Side-chain swaps in a nanobody against an antibiotic biosynthesis monooxygenase

The target, an antibiotic biosynthesis monooxygenase from Pseudomonadota: MTHLIAIAATARAKANRSEELGAAFMALVAPSRAEPGSIVYELHRSTQDADLWMVYEVWASQEAFDAHLATAHLQAFLGRAPELVEGDIDIQPFVPLTRAP

The starting nanobody: EVQLVESGGGLVQAGGSLGLSCSASGLTVVISRNGWYRQAPGKQREFVARIYITNGTDYADTVKGRFTISRDNAKNTVYLQMNSLKPEDTAVYYCSSNPFNSDPYWGQGTLVTVSS

Co-folded model of the target and the binder:
């Protein structure tokens, strides 16, 4: 049985780089949604901290998420992350409890 | 289950080079914070190098410019390239991984001995 995987990926922008980080995240949305096994891929910006960004993702399987990590569009984003992100990216996996597979 | 297995340790003469590997299973290194630590006899475990999810890196001052941490996402493996080795680099080297705001996972360690 294949299990859905939800991901909350959070990043804080370096000083004065929030709009650039947002644009970099935005560039991921369409290509990520086009991947096999992508169910949800939604970019969010914190209402309390304009430097804080979050992507909520749902993938059809662990294999689909692993393939996402190997894509050119994600690797390109990770190549820019050191100049845009303060500290590190926080990635938390979840099991969706209310979304049918 | 999570397993981290170090390899590549051995005996090397001062000035030489050695590459360490940390093969991971049960977690994905590209979305984890990975590091190398070392423990010399009679001393506390000390930080050597770290690679972040963002591919940013940090090094202990004592190894900066000589050691390089890297990873191969396809092989789910973290590396430590050690150049210009000194006798004071002699230690058991451990890899670590923090995949989520959790306690780190540790490998069993690999011994590096640098002779004069």
């Amino acid at each position: 049985m294949t299990h859905l995987i939800a991901i909350a990926a959070t990043a804080r922008a370096k000083a004065n780089r929030s709009e650039e980080l947002g644009a970099a995240f935005m560039a991921l949305v369409a290509p990520s949604r086009a991947e096999p096994g992508s169910i949800v891929y939604e970019l969010h910006r914190s209402t309390q901290d304009a430097d804080l960004w979050m992507v909520y993702e749902v993938w059809a399987s662990q294999e689909a998420f692993d393939a996402h990590l190997a894509t050119a569009h994600l690797q390109a984003f990770l190549g820019r992350a050191p100049e845009l992100v303060e500290g590190d990216i926080d990635i938390q996996p979840f099991v969706p409890l209310t979304r049918a597979p | 289950e999570v397993q981290l297995v170090e390899s590549g340790g051995g005996l090397v003469q001062a000035g030489g080079s050695l590459g360490l590997s940390c093969s991971a299973s049960g977690l994905t290194v590209v979305i984890s914070r990975n590091g190398w630590y070392r423990q010399a006899p009679g001393k506390q475990r000390e930080f050597v190098a770290r690679i972040y999810i963002t591919n940013g890196t940090d090094y202990a001052d004592t190894v900066k410019g000589r050691f390089t941490i890297s990873r191969d996402n396809a092989k789910n493996t973290v590396y430590l390239q050690m150049n210009s080795l000194k006798p004071e680099d002699t230690a058991v080297y451990y890899c670590s991984s923090n995949p989520f705001n959790s306690d780190p996972y540790w490998g069993q360690g690999t011994l590096v001995t640098v002779s004069s």

The site on the target combines a helical surface bearing Phe65, Leu69, Gln75, Leu78 and Pro82, a loop from Val85 to Ile89, and a strand from Asp90 to Pro93. The nanobody's CDR1 lies against Leu69 and Ile91 of this site, CDR2 follows the loop around Asp88, and CDR3 meets the strand. Numbering is sequential along each chain and follows no antibody scheme.

All structures and binding outcomes here are computed, and none is measured. Each design is built on, and compared with, the best so far, called the reference.

1. From what the model says, I53L likely diminishes binding. Ile53 in CDR2 makes a backbone hydrogen bond to target Asp88 and rests against Ile89 and Ile91. With leucine, the nanobody cannot be placed reliably. The two side chains are the same size, so shape may matter here.

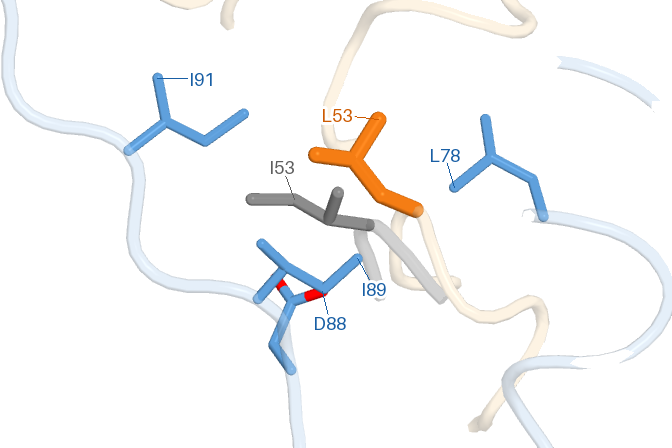
I53L beside target Leu78, Asp88, Ile89 and Ile91, with the old side chain gray, the new one orange and the target's residues blue. Each close-up shows one of several predicted models, with close polar atoms joined by dashes; only those that persist from model to model count as bonds in the text.

2. With T28I and I53V, the modelled complex seems more loosely bound. In the reference, Thr28 of CDR1 only grazes target Asp66 and Leu69, whereas Ile53 is well engaged. No dependable arrangement emerges for the new pair, and neither swap can be blamed alone.

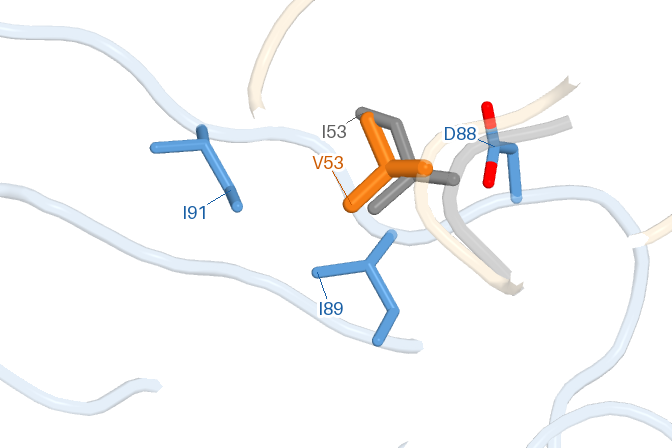
I53V near target Asp88, Ile89 and Ile91.

3. The T54S design is predicted to bind more tightly than the reference. Serine gives up threonine's contact with target Ala81, keeps those with Val85, Asp88 and Ile89, and supplements the backbone hydrogen bond to Asp88 with another. Losing the methyl group may let the hydroxyl turn toward its partner. This design becomes the reference.

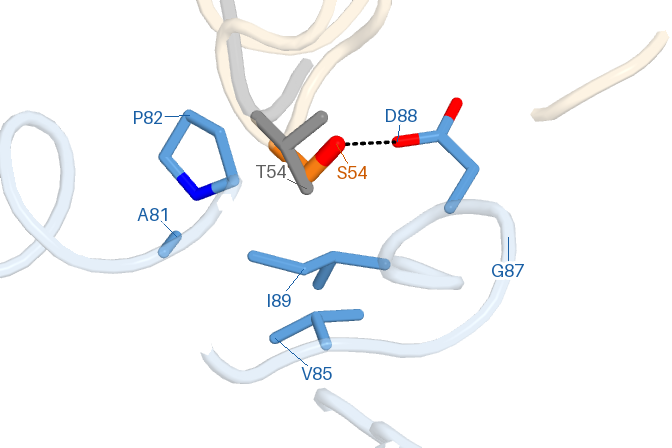
T54S among target Ala81, Val85, Asp88 and Ile89.

4. According to the model, V30Y likely diminishes binding greatly. Val30 sits against target Leu69. Tyrosine reaches instead to target Leu78 and Gln75, hydrogen-bonding to the latter, while the nanobody's framework Asn73 loses its own bond to Gln75. The large ring apparently disrupts more than it adds.

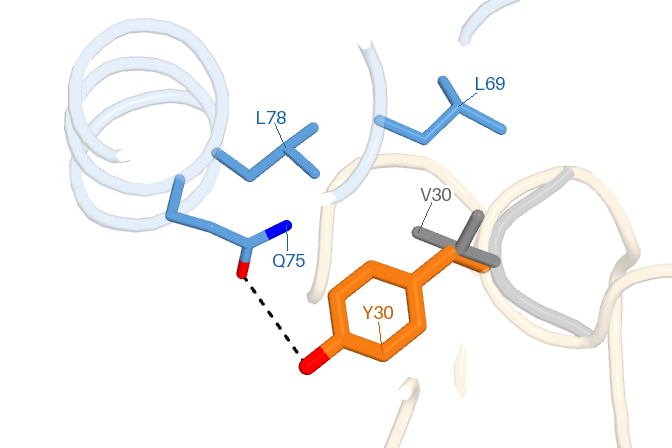
V30Y with target Leu69, Gln75 and Leu78.

5. With T28N and Y52R, the predicted complex seems more tightly bound. Asn28 settles against target Leu69, which threonine only brushes. Arg52 keeps tyrosine's contact with target Asp88 and adds a hydrogen bond to the Gly87 backbone, and its positive charge plausibly suits this acidic loop. Binder Asn101 loses its bond to target Asp90. This comparison cannot divide the credit, and both swaps enter the reference.

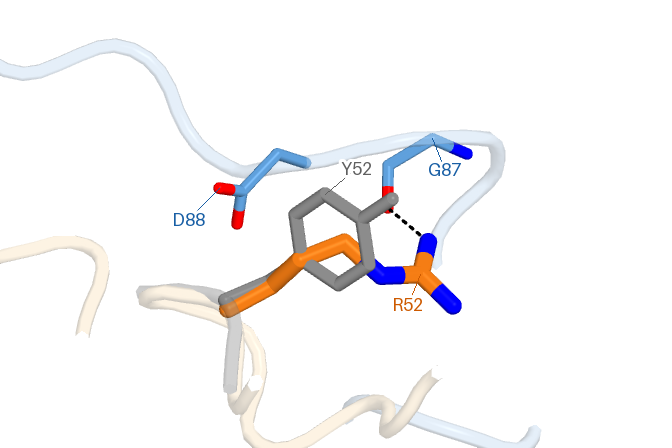
Y52R beside target Gly87 and Asp88.

6. The V29I design is expected to bind more tightly than the reference. Neither side chain touches the target steadily, although binder Asn101 regains its hydrogen bond to target Asp90. Direct contacts do not explain the gain, which may come from how isoleucine supports CDR1. The swap is carried forward.

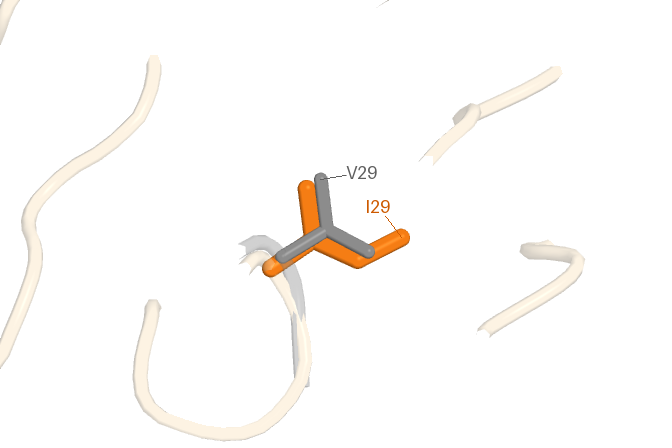
V29I, with no target residue close enough to be drawn.

7. The model suggests that I31M diminishes binding. Methionine retains isoleucine's contacts with target Leu69 and Ile91 and also reaches Phe65, while binder Arg33 gains a salt bridge to target Asp88. The added contacts leave the loss unexplained, though holding a flexible chain still may carry a cost.

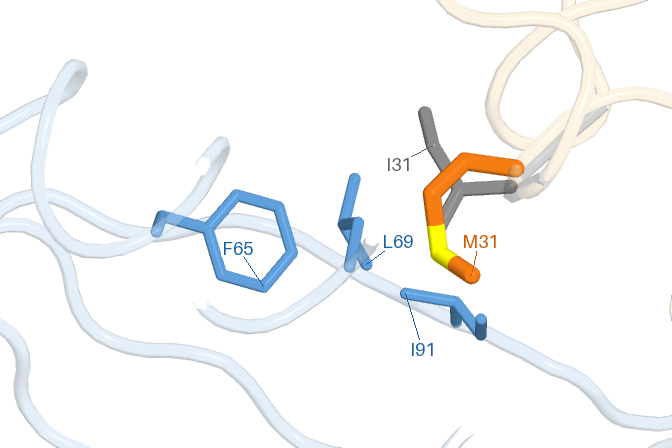
I31M against target Phe65, Leu69 and Ile91.

8. With F100I and N101Q, the computed complex seems more loosely bound. Phe100 in CDR3 covers target Ile91 and Pro93, whereas isoleucine reaches only Ile91. Glutamine shifts the neighbouring hydrogen bond from target Asp90 to Gln92. Either change could be responsible.

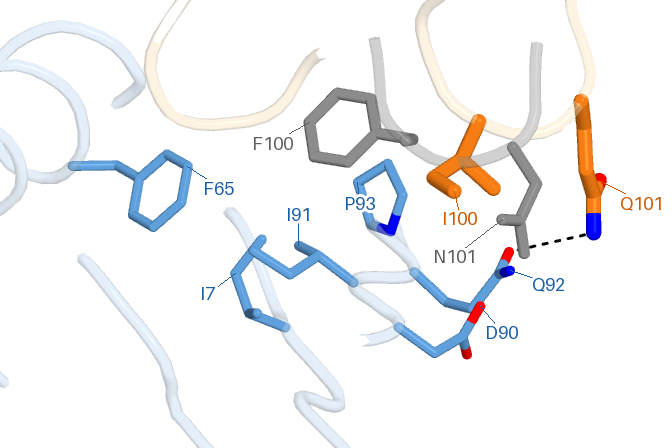
F100I and N101Q along target Asp90, Ile91, Gln92 and Pro93.

9. The N28T design is predicted to bind more loosely than the reference. Both residues lie against target Leu69, but with threonine, binder Asn73 no longer nestles against target Gln75. This reversal isolates one swap from design 5 and indicates that Asn28 contributes in its own right.

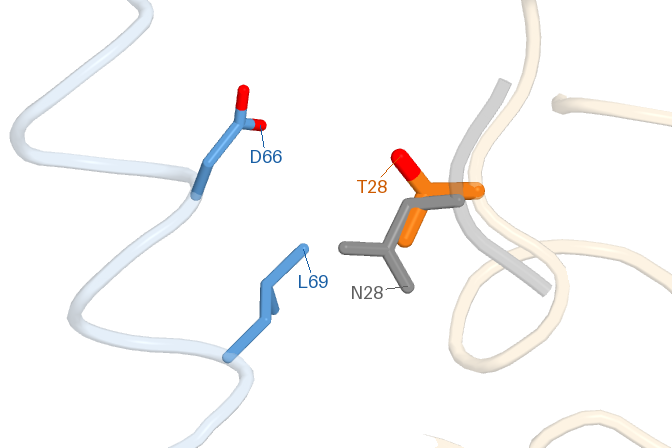
N28T near target Asp66 and Leu69.

10. From what the model says, F100V likely weakens binding. Valine merely skims target Asp90, Ile91 and Gln92 and leaves Pro93 behind, and binder Asn101 loses its bond to Asp90. Valine seems too short to replace the ring's broad nonpolar face.

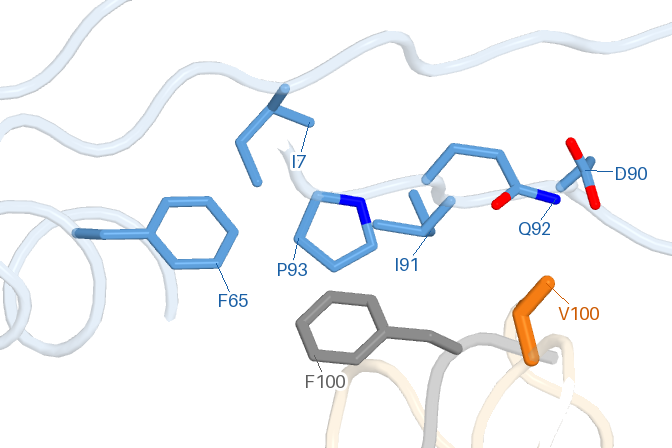
F100V with target Asp90, Ile91, Gln92 and Pro93.

11. With N28D and I53L, the modelled complex seems far more loosely bound. The reference sets Asn28 against target Leu69, and Ile53 against target Ile89 and Ile91, but the new design has no trustworthy placement. I53L is unfavorable alone in design 1. A negative charge near target Asp66 might add to the harm, though that effect is not isolated.

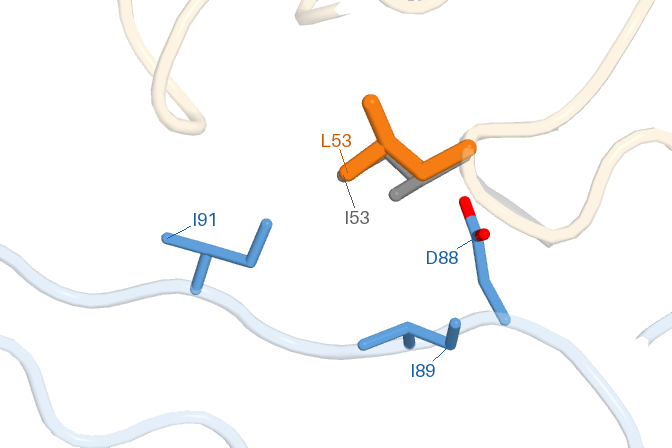
I53L beside target Asp88, Ile89 and Ile91.

12. The design with V30I and F100V is expected to bind much more loosely than the reference. Ile30 keeps target Leu69 and adds Leu78, while Val100 again scarcely meets the strand. Binder Asn73 loses its hold on target Gln75, and binder Asn101 its bond to Asp90. The drop exceeds that of F100V alone, suggesting that extra bulk at position 30 disturbs the framework contact.

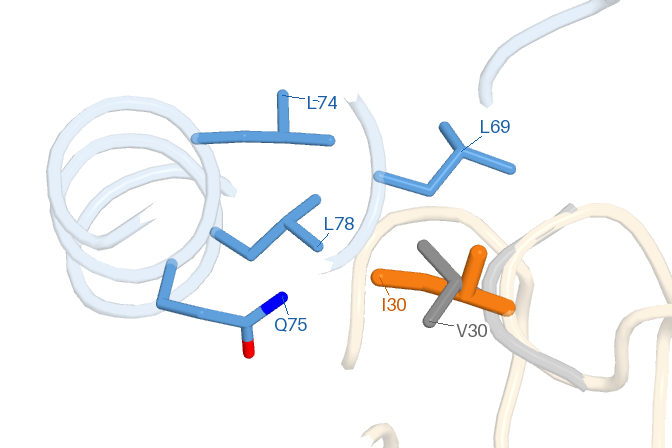
V30I among target Leu69, Leu74, Gln75 and Leu78.

13. By the model's account, R33Q likely leaves binding about the same. Arg33 has only glancing contact with target Asp88 in the reference, and glutamine forms a hydrogen bond to it. The new bond may simply offset the lost charge attraction. The reference keeps arginine.

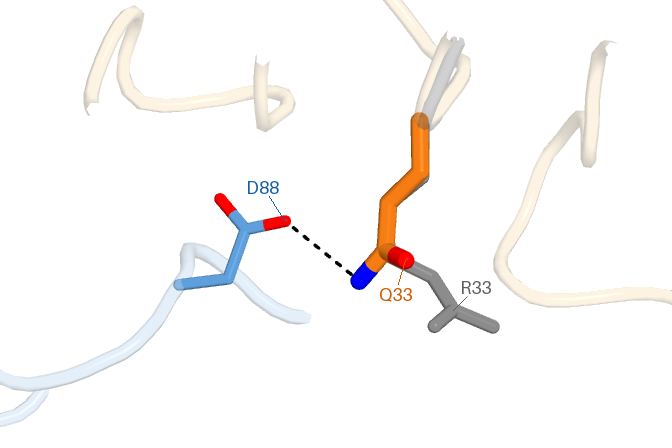
R33Q next to target Asp88.

14. With G56R, the predicted complex seems far more loosely bound. Gly56 hardly meets target Pro82. Arginine hydrogen-bonds to the backbone of target Pro82, Val85 and Gly87, but brings its charge close to target Lys14. Binder Arg52 loses its bond to Gly87, and binder Ser54 its contact with Val85. Repulsion and a disturbed CDR2 probably outweigh the gains, which include links from binder Arg33 to target Asp88 and Ile89.

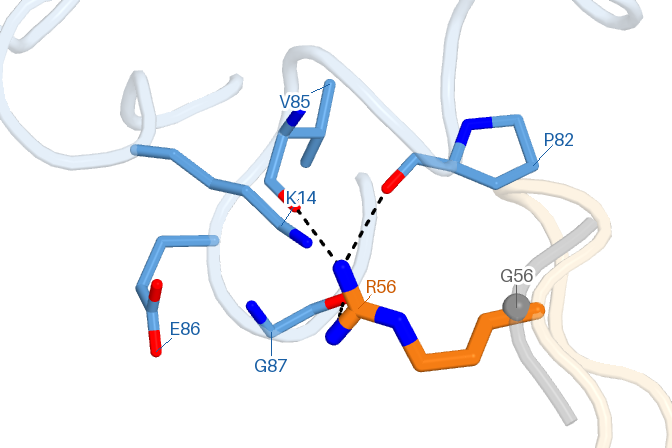
G56R near target Lys14, Pro82, Val85 and Gly87.

15. The N28I design is computed to bind much more loosely than the reference. Isoleucine keeps the contact with target Leu69 and also presses on Asp66, while binder Arg33 gains the salt bridge to target Asp88. A nonpolar group may hinder hydration of Asp66. Alternatively, branching near the backbone, which threonine shares, may suit this position poorly.

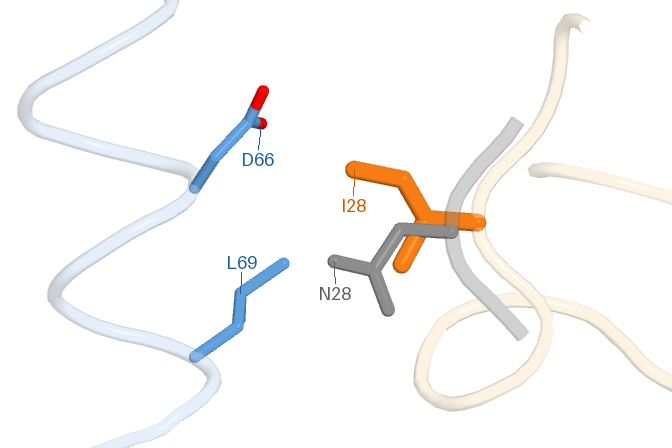
N28I against target Asp66 and Leu69.

16. The model indicates that N55V likely diminishes binding. Valine preserves the contacts with target Leu78 and Pro82 but cannot reproduce asparagine's hydrogen bond to the Leu78 backbone. That bond appears to matter, and a gained salt bridge from binder Arg33 to target Asp88 does not compensate.

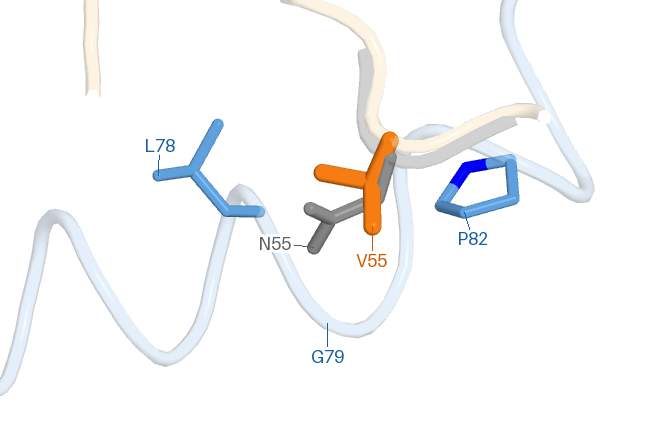
N55V with target Leu78, Gly79 and Pro82.

17. With N101Y, the modelled complex seems more loosely bound. Tyrosine, like asparagine, hydrogen-bonds to target Asp90, and binder Arg33 again pairs with target Asp88. The contacts offer no clear cause for the loss.

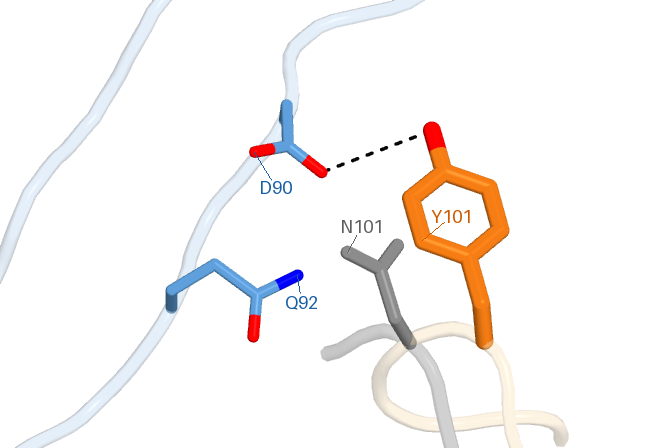
N101Y beside target Asp90 and Gln92.

The best overall is design 6, which carries T28N, V29I, Y52R and T54S. It is predicted to bind far better than the starting nanobody, and its interface is modelled with confidence.

Its sequence: EVQLVESGGGLVQAGGSLGLSCSASGLNIVISRNGWYRQAPGKQREFVARIRISNGTDYADTVKGRFTISRDNAKNTVYLQMNSLKPEDTAVYYCSSNPFNSDPYWGQGTLVTVSS

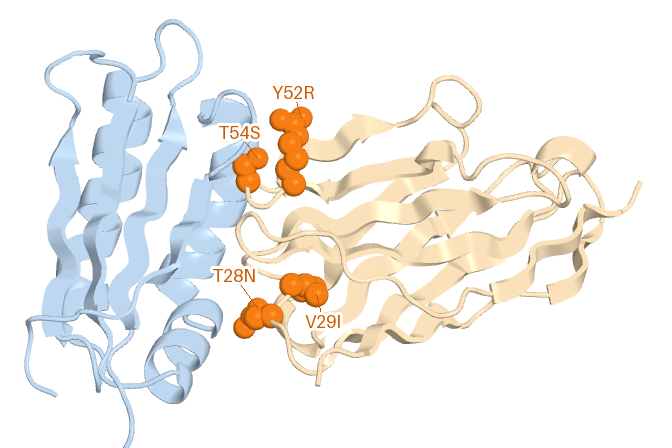
The whole final complex, with the target pale blue, the binder pale orange and the side chains changed by T28N, V29I, Y52R and T54S as orange spheres.

The predictions favor a binder with closely fitted nonpolar side chains: Val30 and Ile31 on target Leu69, Ile53 on target Ile89 and Ile91, and the Phe100 ring across target Ile91 and Pro93. Isoleucine is also preferred at binder position 29, apparently for an indirect reason.

Around these they favor short polar residues. Ser54, Asn55, Asn73 and Asn101 hydrogen-bond to target Asp88, the Leu78 backbone, Gln75 and Asp90 respectively, and Asn28 lies beside target Leu69. The longer Arg52 reaches the target's Gly87 backbone, though its benefit is never tested alone.

In the binder, the predictions disfavor more bulk at 30 or 101, smaller aliphatic residues at 100, threonine or isoleucine at 28, methionine at 31, leucine at 53, valine at 55, and arginine at 56 near target Lys14. Added contacts alone are a poor guide, since the salt bridge from binder Arg33 to target Asp88 appears in several designs with weaker predicted binding.